# Designing a minibinder against a Leucobacter DUF7832 domain-containing protein

Target sequence: MAKLDDVKWHTGGDFPADVPASAGATHMGMFLAWAAQAGLLATEHEVGLGDTVTALRARTITPGTAIRTACDGVLSGELFSQRGGRFAEAYYDADEGSYLDDYADEFWDTGETIYHVPDSWVSYDRIAARVSERYEVWLAAKGRARGLERARGLGHGHESGADD

Starting binder: MSLEEEVLREVAALSPKSGDPFLKAAGERYIREAKEAGEPISLEGLREWLEENYYEKRERARRQLKDRKRRA

In silico complex, binder last:
């Protein structure tokens, strides 16, 4: 599975001097935290994220902190269930309507740069509603595609995999 | 109706008309900033403000997040 994002991709160049390098993880963490709430992360036995999922659901750590301390600053497909990985691959950096676009659209006016968005559960609640809407649209489209495959007799192996 | 009322009504319609759920909040920011600066508000002022301060800034934020990926 592909690497979706990396804090180091953000902290070079013209990254703001007045925030810590960890600010590059905030948007990554919001997506990870959403996936934790939606049950779309891999189980703890495959990736070792079980304690992190518990903490995110209980809101005892911040979303960006989870990326730094449990994911080594990297958001990769292996962190997700099979369904979560398919959604992330389709959505996170899509050409149109991507997670990155939605995050920017939600927070463009929050501070001097997009990296000034607070790593907080208030920020999370704002973006999570949008991600959930995208996920429901994606699920509906996936359901329609399966119906068409079944109608044409193409329904072999429908949704076989570890995460279902 | 007053100019402020006309602008408020247009701002309320921005998101339904465009399908952009954030556009109403941007229009409200225009009104707030104009009032703080002691500047008159107008439909033309709203349009110009959105172009300079919403669409352009939003695009900059999008590029900031996406351009870093191309270095990998």
């Amino acid at each position: 599975m592909a690497k979706l994002d990396d804090v180091k991709w953000h902290t070079g160049g013209d990254f703001p001097a007045d925030v810590p390098a960890s600010a590059g993880a905030t948007h990554m963490g919001m997506f990870l935290a959403w996936a934790a709430q939606a049950g779309l992360l891999a189980t703890e036995h495959e990736v070792g994220l079980g304690d992190t999922v518990t903490a995110l659901r209980a809101r005892t750590i911040t979303p960006g902190t989870a990326i730094r301390t449990a994911c080594d600053g990297v958001l990769s497909g292996e962190l997700f269930s099979q369904r979560g990985g398919r959604f992330a691959e389709a959505y996170y950096d899509a050409d149109e309507g991507s997670y990155l676009d939605d995050y920017a659209d939600e927070f463009w006016d929050t501070g001097e740069t997009i990296y000034h968005v607070p790593d907080s559960w208030v920020s999370y609640d704002r973006i999570a509603a949008r991600v959930s809407e995208r996920y429901e649209v994606w699920l509906a489209a996936k359901g329609r595609a399966r119906g068409l495959e079944r109608a044409r007799g193409l329904g072999h192996g429908h949704e076989s995999g570890a995460d279902d | 109706m007053s100019l402020e009322e006309e602008v408020l009504r247009e701002v309320a319609a921005l998101s339904p008309k465009s399908g952009d759920p954030f556009l109403k909040a941007a229009g409200e920011r225009y009104i707030r900033e104009a009032k703080e600066a002691g500047e008159p508000i107008s439909l033309e002022g709203l349009r110009e403000w959105l172009e300079e301060n919403y669409y352009e800034k939003r695009e900059r934020a999008r590029r900031q997040l996406k351009d870093r990926k191309r270095r990998a």

All structures and outcomes here were computed, and no affinity was measured.

Trial 1. The binder changes were Arg29→Met/Asn53→Ile/Leu65→Ala. On the target, Arg29 had formed a salt bridge with Asp109, Asn53 had grazed Trp108, and Leu65 had nestled among His27, Leu100, Tyr103, Ala104, Ile114 and Tyr115. The calculation strongly disfavored the variant against its parent, the starting design. No reliable binding mode emerged, perhaps because both a charge pair and hydrophobic packing were removed.

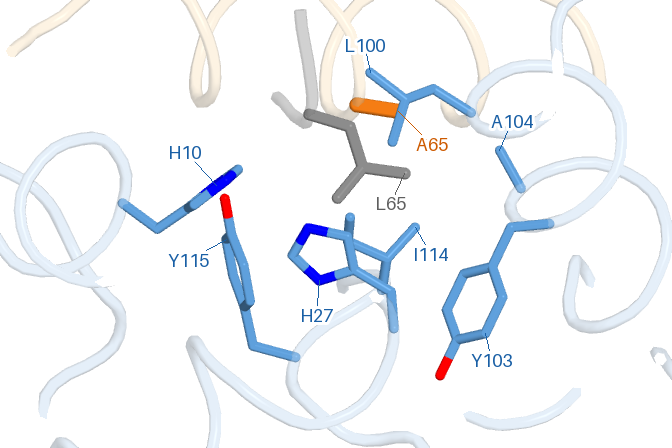
Leu65→Ala near the target's His27, Leu100, Tyr103 and Ile114, with the old side chain gray, the new one orange and target residues blue. Only one of the repeated predictions is pictured each time, with dashes for its possible hydrogen bonds; the text counts only contacts that most of the models share.

Trial 2. Pro21→Glu replaced a residue in the binder's second helix that only brushed the target's Arg130. The variant scored level with the parent, which was kept. Despite its opposite charge, glutamate made no salt bridge with Arg130, and the binder's Arg62 lost some contacts.

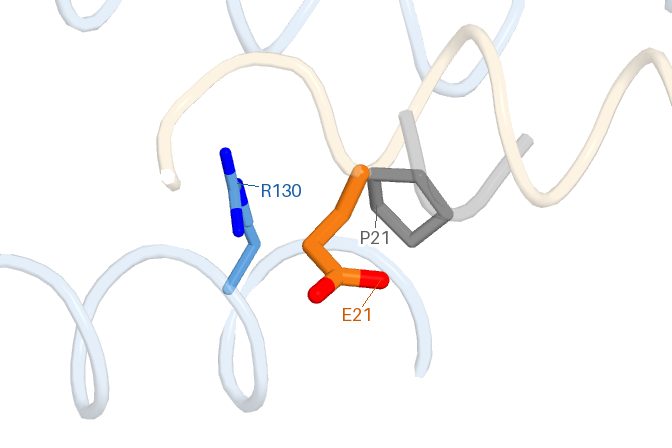
Pro21→Glu beside the target's Arg130.

Trial 3. Leu43→Ala shortened a side chain in the binder's third helix that had no lasting target contact. The calculation was indifferent, and the parent stayed. Alanine also lay outside the interface, which probably explained the tolerance.

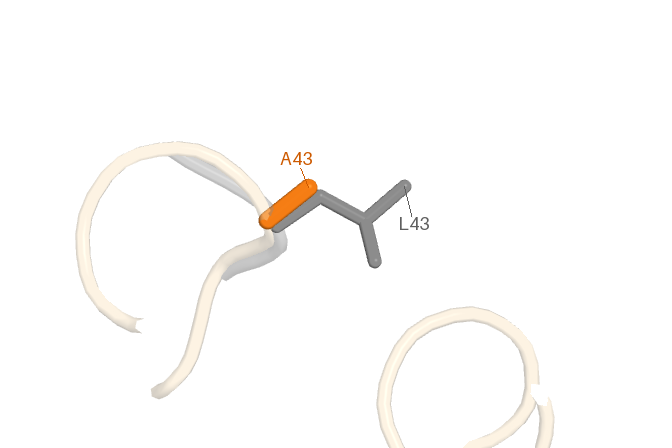
Leu43→Ala, with the old binder laid onto the new pose and no target residue close enough to draw.

Trial 4. Arg71→Tyr altered the binder's tail, where arginine had skimmed the target's Gly12 and Gly13. This was expected neither to help nor to hurt, and was not retained. Tyrosine lay against both glycines and hydrogen-bonded to the Gly12 backbone, but these peripheral contacts apparently added little.

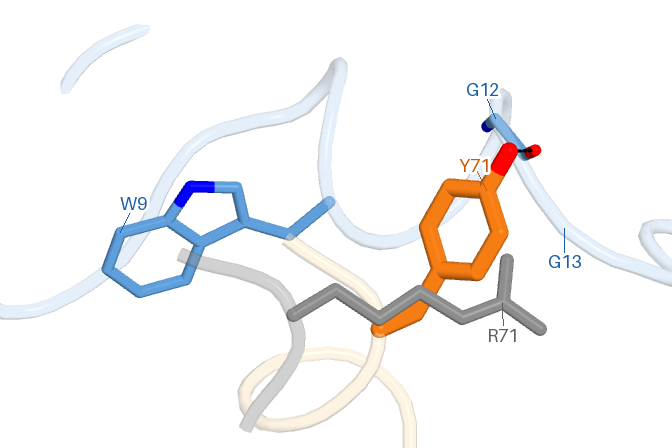
Tyr71, replacing Arg71, near the target's Trp9, Gly12 and Gly13.

Trial 5. Ala26→Arg lengthened a second-helix residue of the binder that had lightly touched the target's Trp108. The variant scored below the parent. Its placement became uncertain, possibly because a long, charged side chain did not fit beside the tryptophan ring.

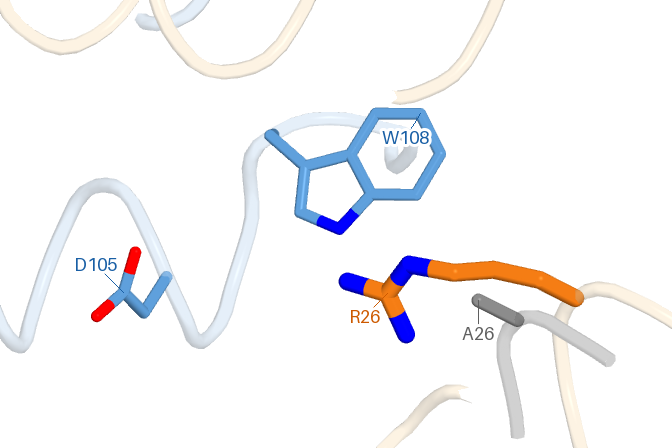
Ala26→Arg near the target's Asp105 and Trp108.

Trial 6. The binder received Tyr54→Met/Leu65→Ser/Lys69→Ile. Tyr54 had rested on the target's Trp108, Leu65 in the hydrophobic pocket, and Lys69 against Asp93. The result was expected to be a weaker binder than the parent. It had no dependable pose; polar serine seemed ill suited to the pocket, though its share of the loss was not isolated.

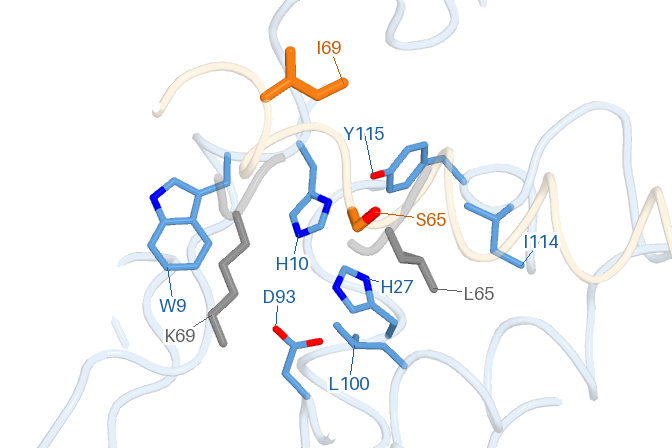
Leu65→Ser and Lys69→Ile, laid onto the parent's pose, near the target's His27, Asp93, Leu100 and Ile114.

Trial 7. Ala61→Val enlarged a third-helix residue of the binder that sat against the target's Ala104, Trp108 and Ile114. The calculation disfavored it. The complex could not be modelled with confidence, suggesting that a branched side chain crowded this close approach.

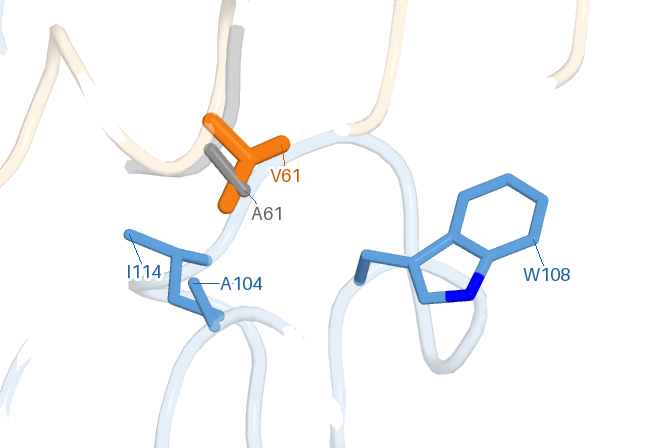
Ala61→Val among the target's Ala104, Trp108 and Ile114.

Trial 8. Leu65→Val trimmed the binder side chain that reached the target's His27, Leu100 and Tyr103. The change was expected to hurt. No convincing pose remained: valine, although hydrophobic, was probably too short to fill the pocket.

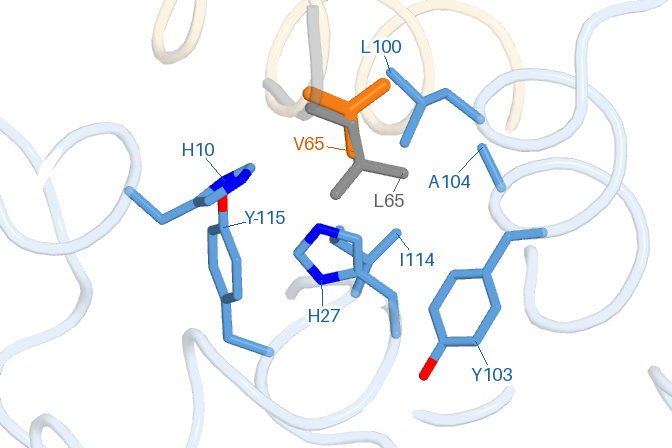
Leu65→Val near the target's His27, Leu100, Tyr103 and Tyr115.

Trial 9. Leu65→Ala, now alone, left the binder just a methyl group where leucine had filled that same pocket. It scored far below the parent. Docking was again uncertain, so this change alone sufficed for a loss like that of trial 1, marking leucine as a likely anchor.

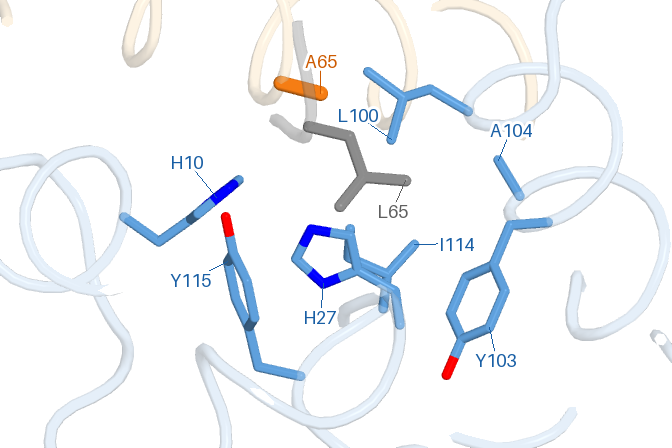
Leu65→Ala near the target's Leu100, Tyr103, Ile114 and Tyr115.

Trial 10. Ala26→Val/Lys57→Leu/Ala61→Thr changed binder residues that had all bordered the target's Trp108, with Ala61 also meeting Ala104 and Ile114. The variant was expected to be a much weaker binder than the parent. It found no settled pose. Threonine branches like valine and may have crowded position 61, but the other changes could have contributed.

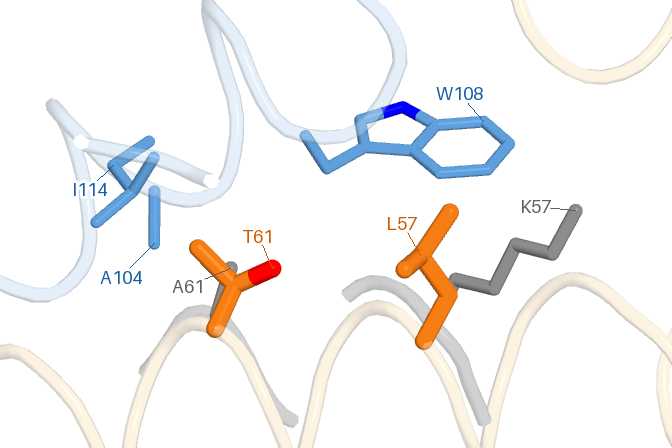
Ala61→Thr and Lys57→Leu near the target's Ala104, Trp108 and Ile114.

Trial 11. Next came Pro21→Gly/Gln64→Glu/Ala72→Gly in the binder. Pro21 had grazed the target's Arg130, Gln64 had leaned on Ile114 and Tyr115 with a backbone hydrogen bond to the latter, and Ala72 had been free. The score was essentially unchanged, so the parent remained. Glu64 kept that bond, touched Thr113 and hydrogen-bonded to the Ile114 backbone, while Gly21 left Arg130 and the binder's Arg62 lost contacts. Small gains and losses may have cancelled.

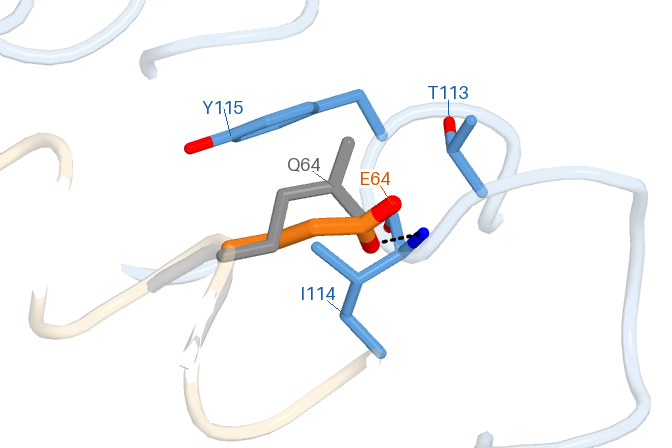
Gln64→Glu beside the target's Thr113, Ile114 and Tyr115.

Trial 12. Ala61→Gly removed the binder methyl group facing the target's Ala104, Trp108 and Ile114. The calculation favored this variant, and it became the parent. Glycine only brushed Ala104 and Ile114, while the binder's Ala26 settled onto Trp108 and its Arg58 left that ring. Glycine usually destabilizes helices, but here the extra room apparently mattered more, consistent with the valine and threonine results.

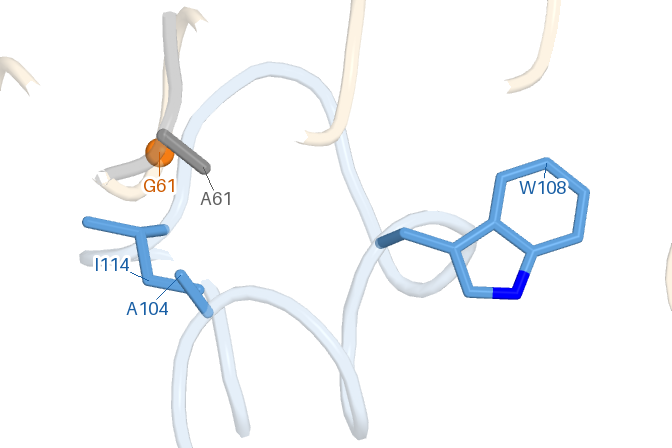
Ala61→Gly facing the target's Ala104, Trp108 and Ile114.

Trial 13. The binder changes were Phe22→Asn/Trp49→Gln/Leu65→Phe. Phe22 had lain against the target's Asp105 and Glu106, Trp49 against Trp108, and Leu65 in its pocket. Together they were expected to hurt badly. No trustworthy pose resulted. Phenylalanine may have overfilled the pocket, or the lost aromatic packing may have mattered; the trial could not separate these.

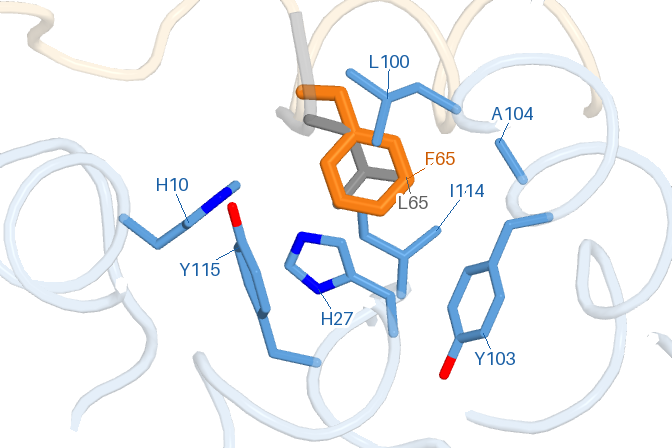
Leu65→Phe near the target's His27, Leu100, Tyr103 and Ile114.

Trial 14. Phe22→Gly took away the binder ring lying on the target's Asp105 and Glu106. The variant scored about the same as the parent and was set aside. Glycine made only glancing contact with Asp105 and Trp108, and the binder's Asp20 came near the like-charged Asp105. The ring had apparently offered this acidic surface little.

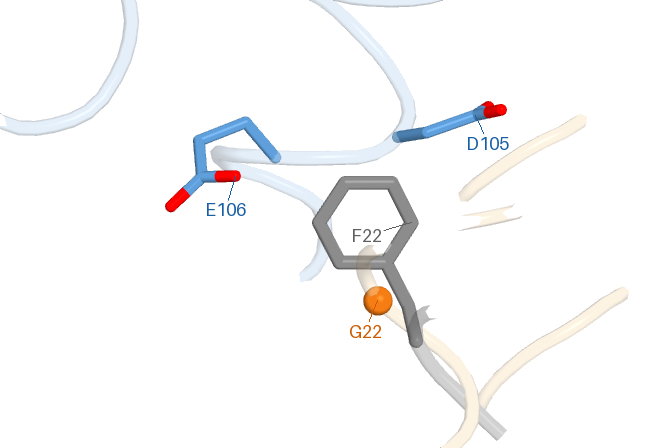
Phe22→Gly beside the target's Asp105 and Glu106.

Trial 15. Trp49→Phe/Tyr54→Arg/Lys69→Arg replaced the binder's aromatic pair on the target's Trp108 and a lysine paired with Asp93. The calculation disfavored the combination. The binder shifted: Arg54 touched Trp108 and formed a salt bridge with Asp105, but Phe49 and Arg69 lost steady contact. The binder's Ala26 also left Trp108, and its Asp20 approached the target's Asp109. Poorer packing and charge repulsion plausibly outweighed the new bridge.

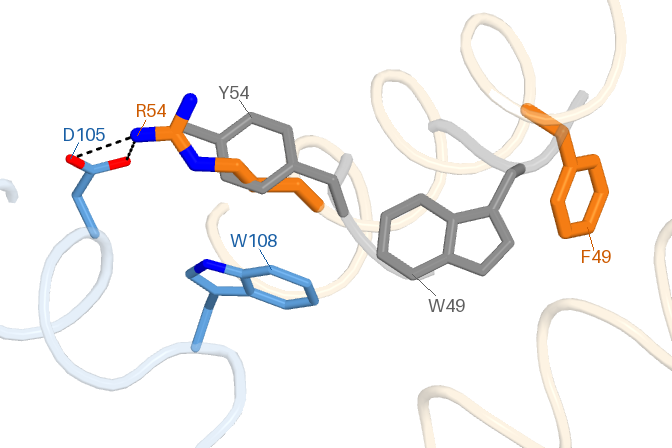
Tyr54→Arg and Trp49→Phe near the target's Asp105 and Trp108.

Trial 16. The binder received Phe22→Gly/Ala25→Arg/Gln64→Arg. Phe22 had covered the target's Asp105 and Glu106, Ala25 had made no steady contact, and Gln64 had met Ile114 and Tyr115. This variant scored far above the parent and replaced it. Gly22 made backbone hydrogen bonds with Asp105 and Trp108, as did the binder's Ser18 and Gly19 with Arg130. Arg25 formed a salt bridge with Glu106, despite the target's nearby Arg126. Arg64 paired with Asp14 and hydrogen-bonded to Tyr115 and the His10 and Gly12 backbones. Since Gly22 alone had been neutral, the gain probably required one or both arginines, perhaps helped by the room glycine made.

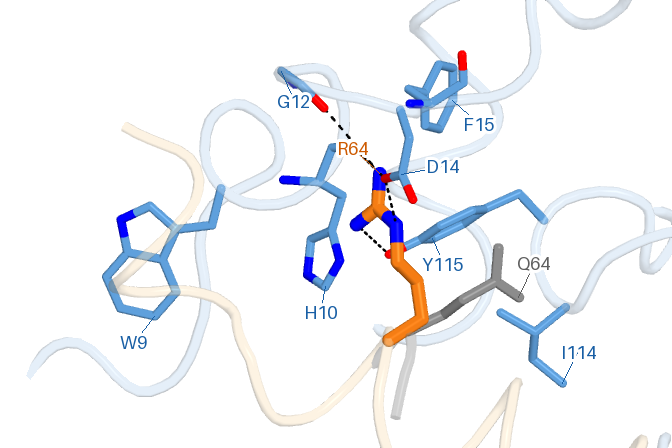
Gln64→Arg near the target's His10, Gly12, Asp14 and Tyr115.

Trial 17. Asp20→Ser changed a binder loop residue that touched the target's Asp105 and lay near Asp102. The variant was expected to be a stronger binder than the parent and was kept. Serine hydrogen-bonded to Asp105, and the binder's Arg25 gained a salt bridge with Asp109, although its Leu23 lost a backbone bond to Asp105. Relief of repulsion between acids was the likely reason.

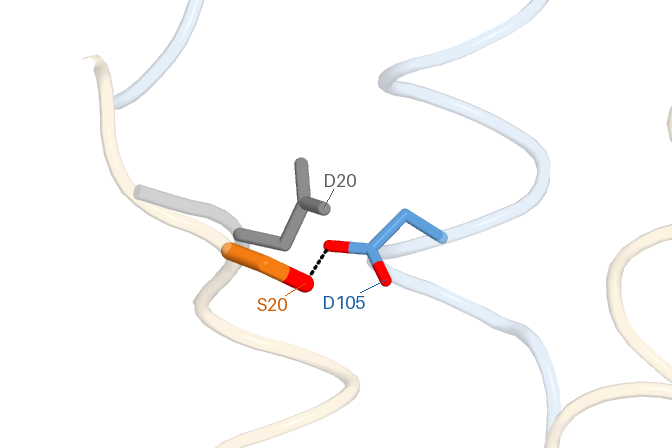
Asp20→Ser beside the target's Asp105.

The best design carried Asp20→Ser/Phe22→Gly/Ala25→Arg/Ala61→Gly/Gln64→Arg and scored far above the start, with a confidently predicted interface.

Final binder: MSLEEEVLREVAALSPKSGSPGLKRAGERYIREAKEAGEPISLEGLREWLEENYYEKRERGRRRLKDRKRRA

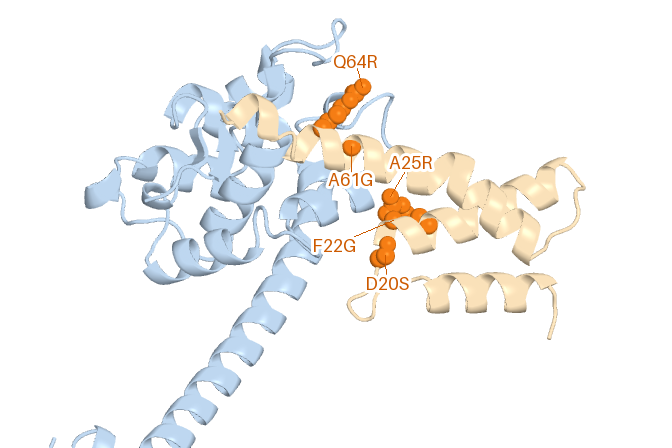
The final complex, with the target pale blue, the binder pale orange and side chains that differ from the start as orange spheres.

Overall, the predictions favored leucine at binder position 65, filling the target pocket of His27, Leu100, Tyr103, Ile114 and Tyr115; every variant that replaced it fared worse. Near the target's Trp108, they favored glycine at 61 and alanine at 26, with the binder's Trp49, Tyr54 and Lys57 lying against the ring.

The target's acidic surface suited positive or neutral polar partners: the binder's Arg25 for Glu106 and Asp109, Arg62 and Lys66 for Asp101, and Ser20 for Asp105, with Gly22 offering its backbone. Arg64 belonged to the favored combination, but retained only its packing on the target's Tyr115 in the final model, so its salt bridge was less certain. The calculations argued against shrinking Leu65, adding bulk at binder positions 26 or 61, and placing an acid beside the target's Asp102 and Asp105.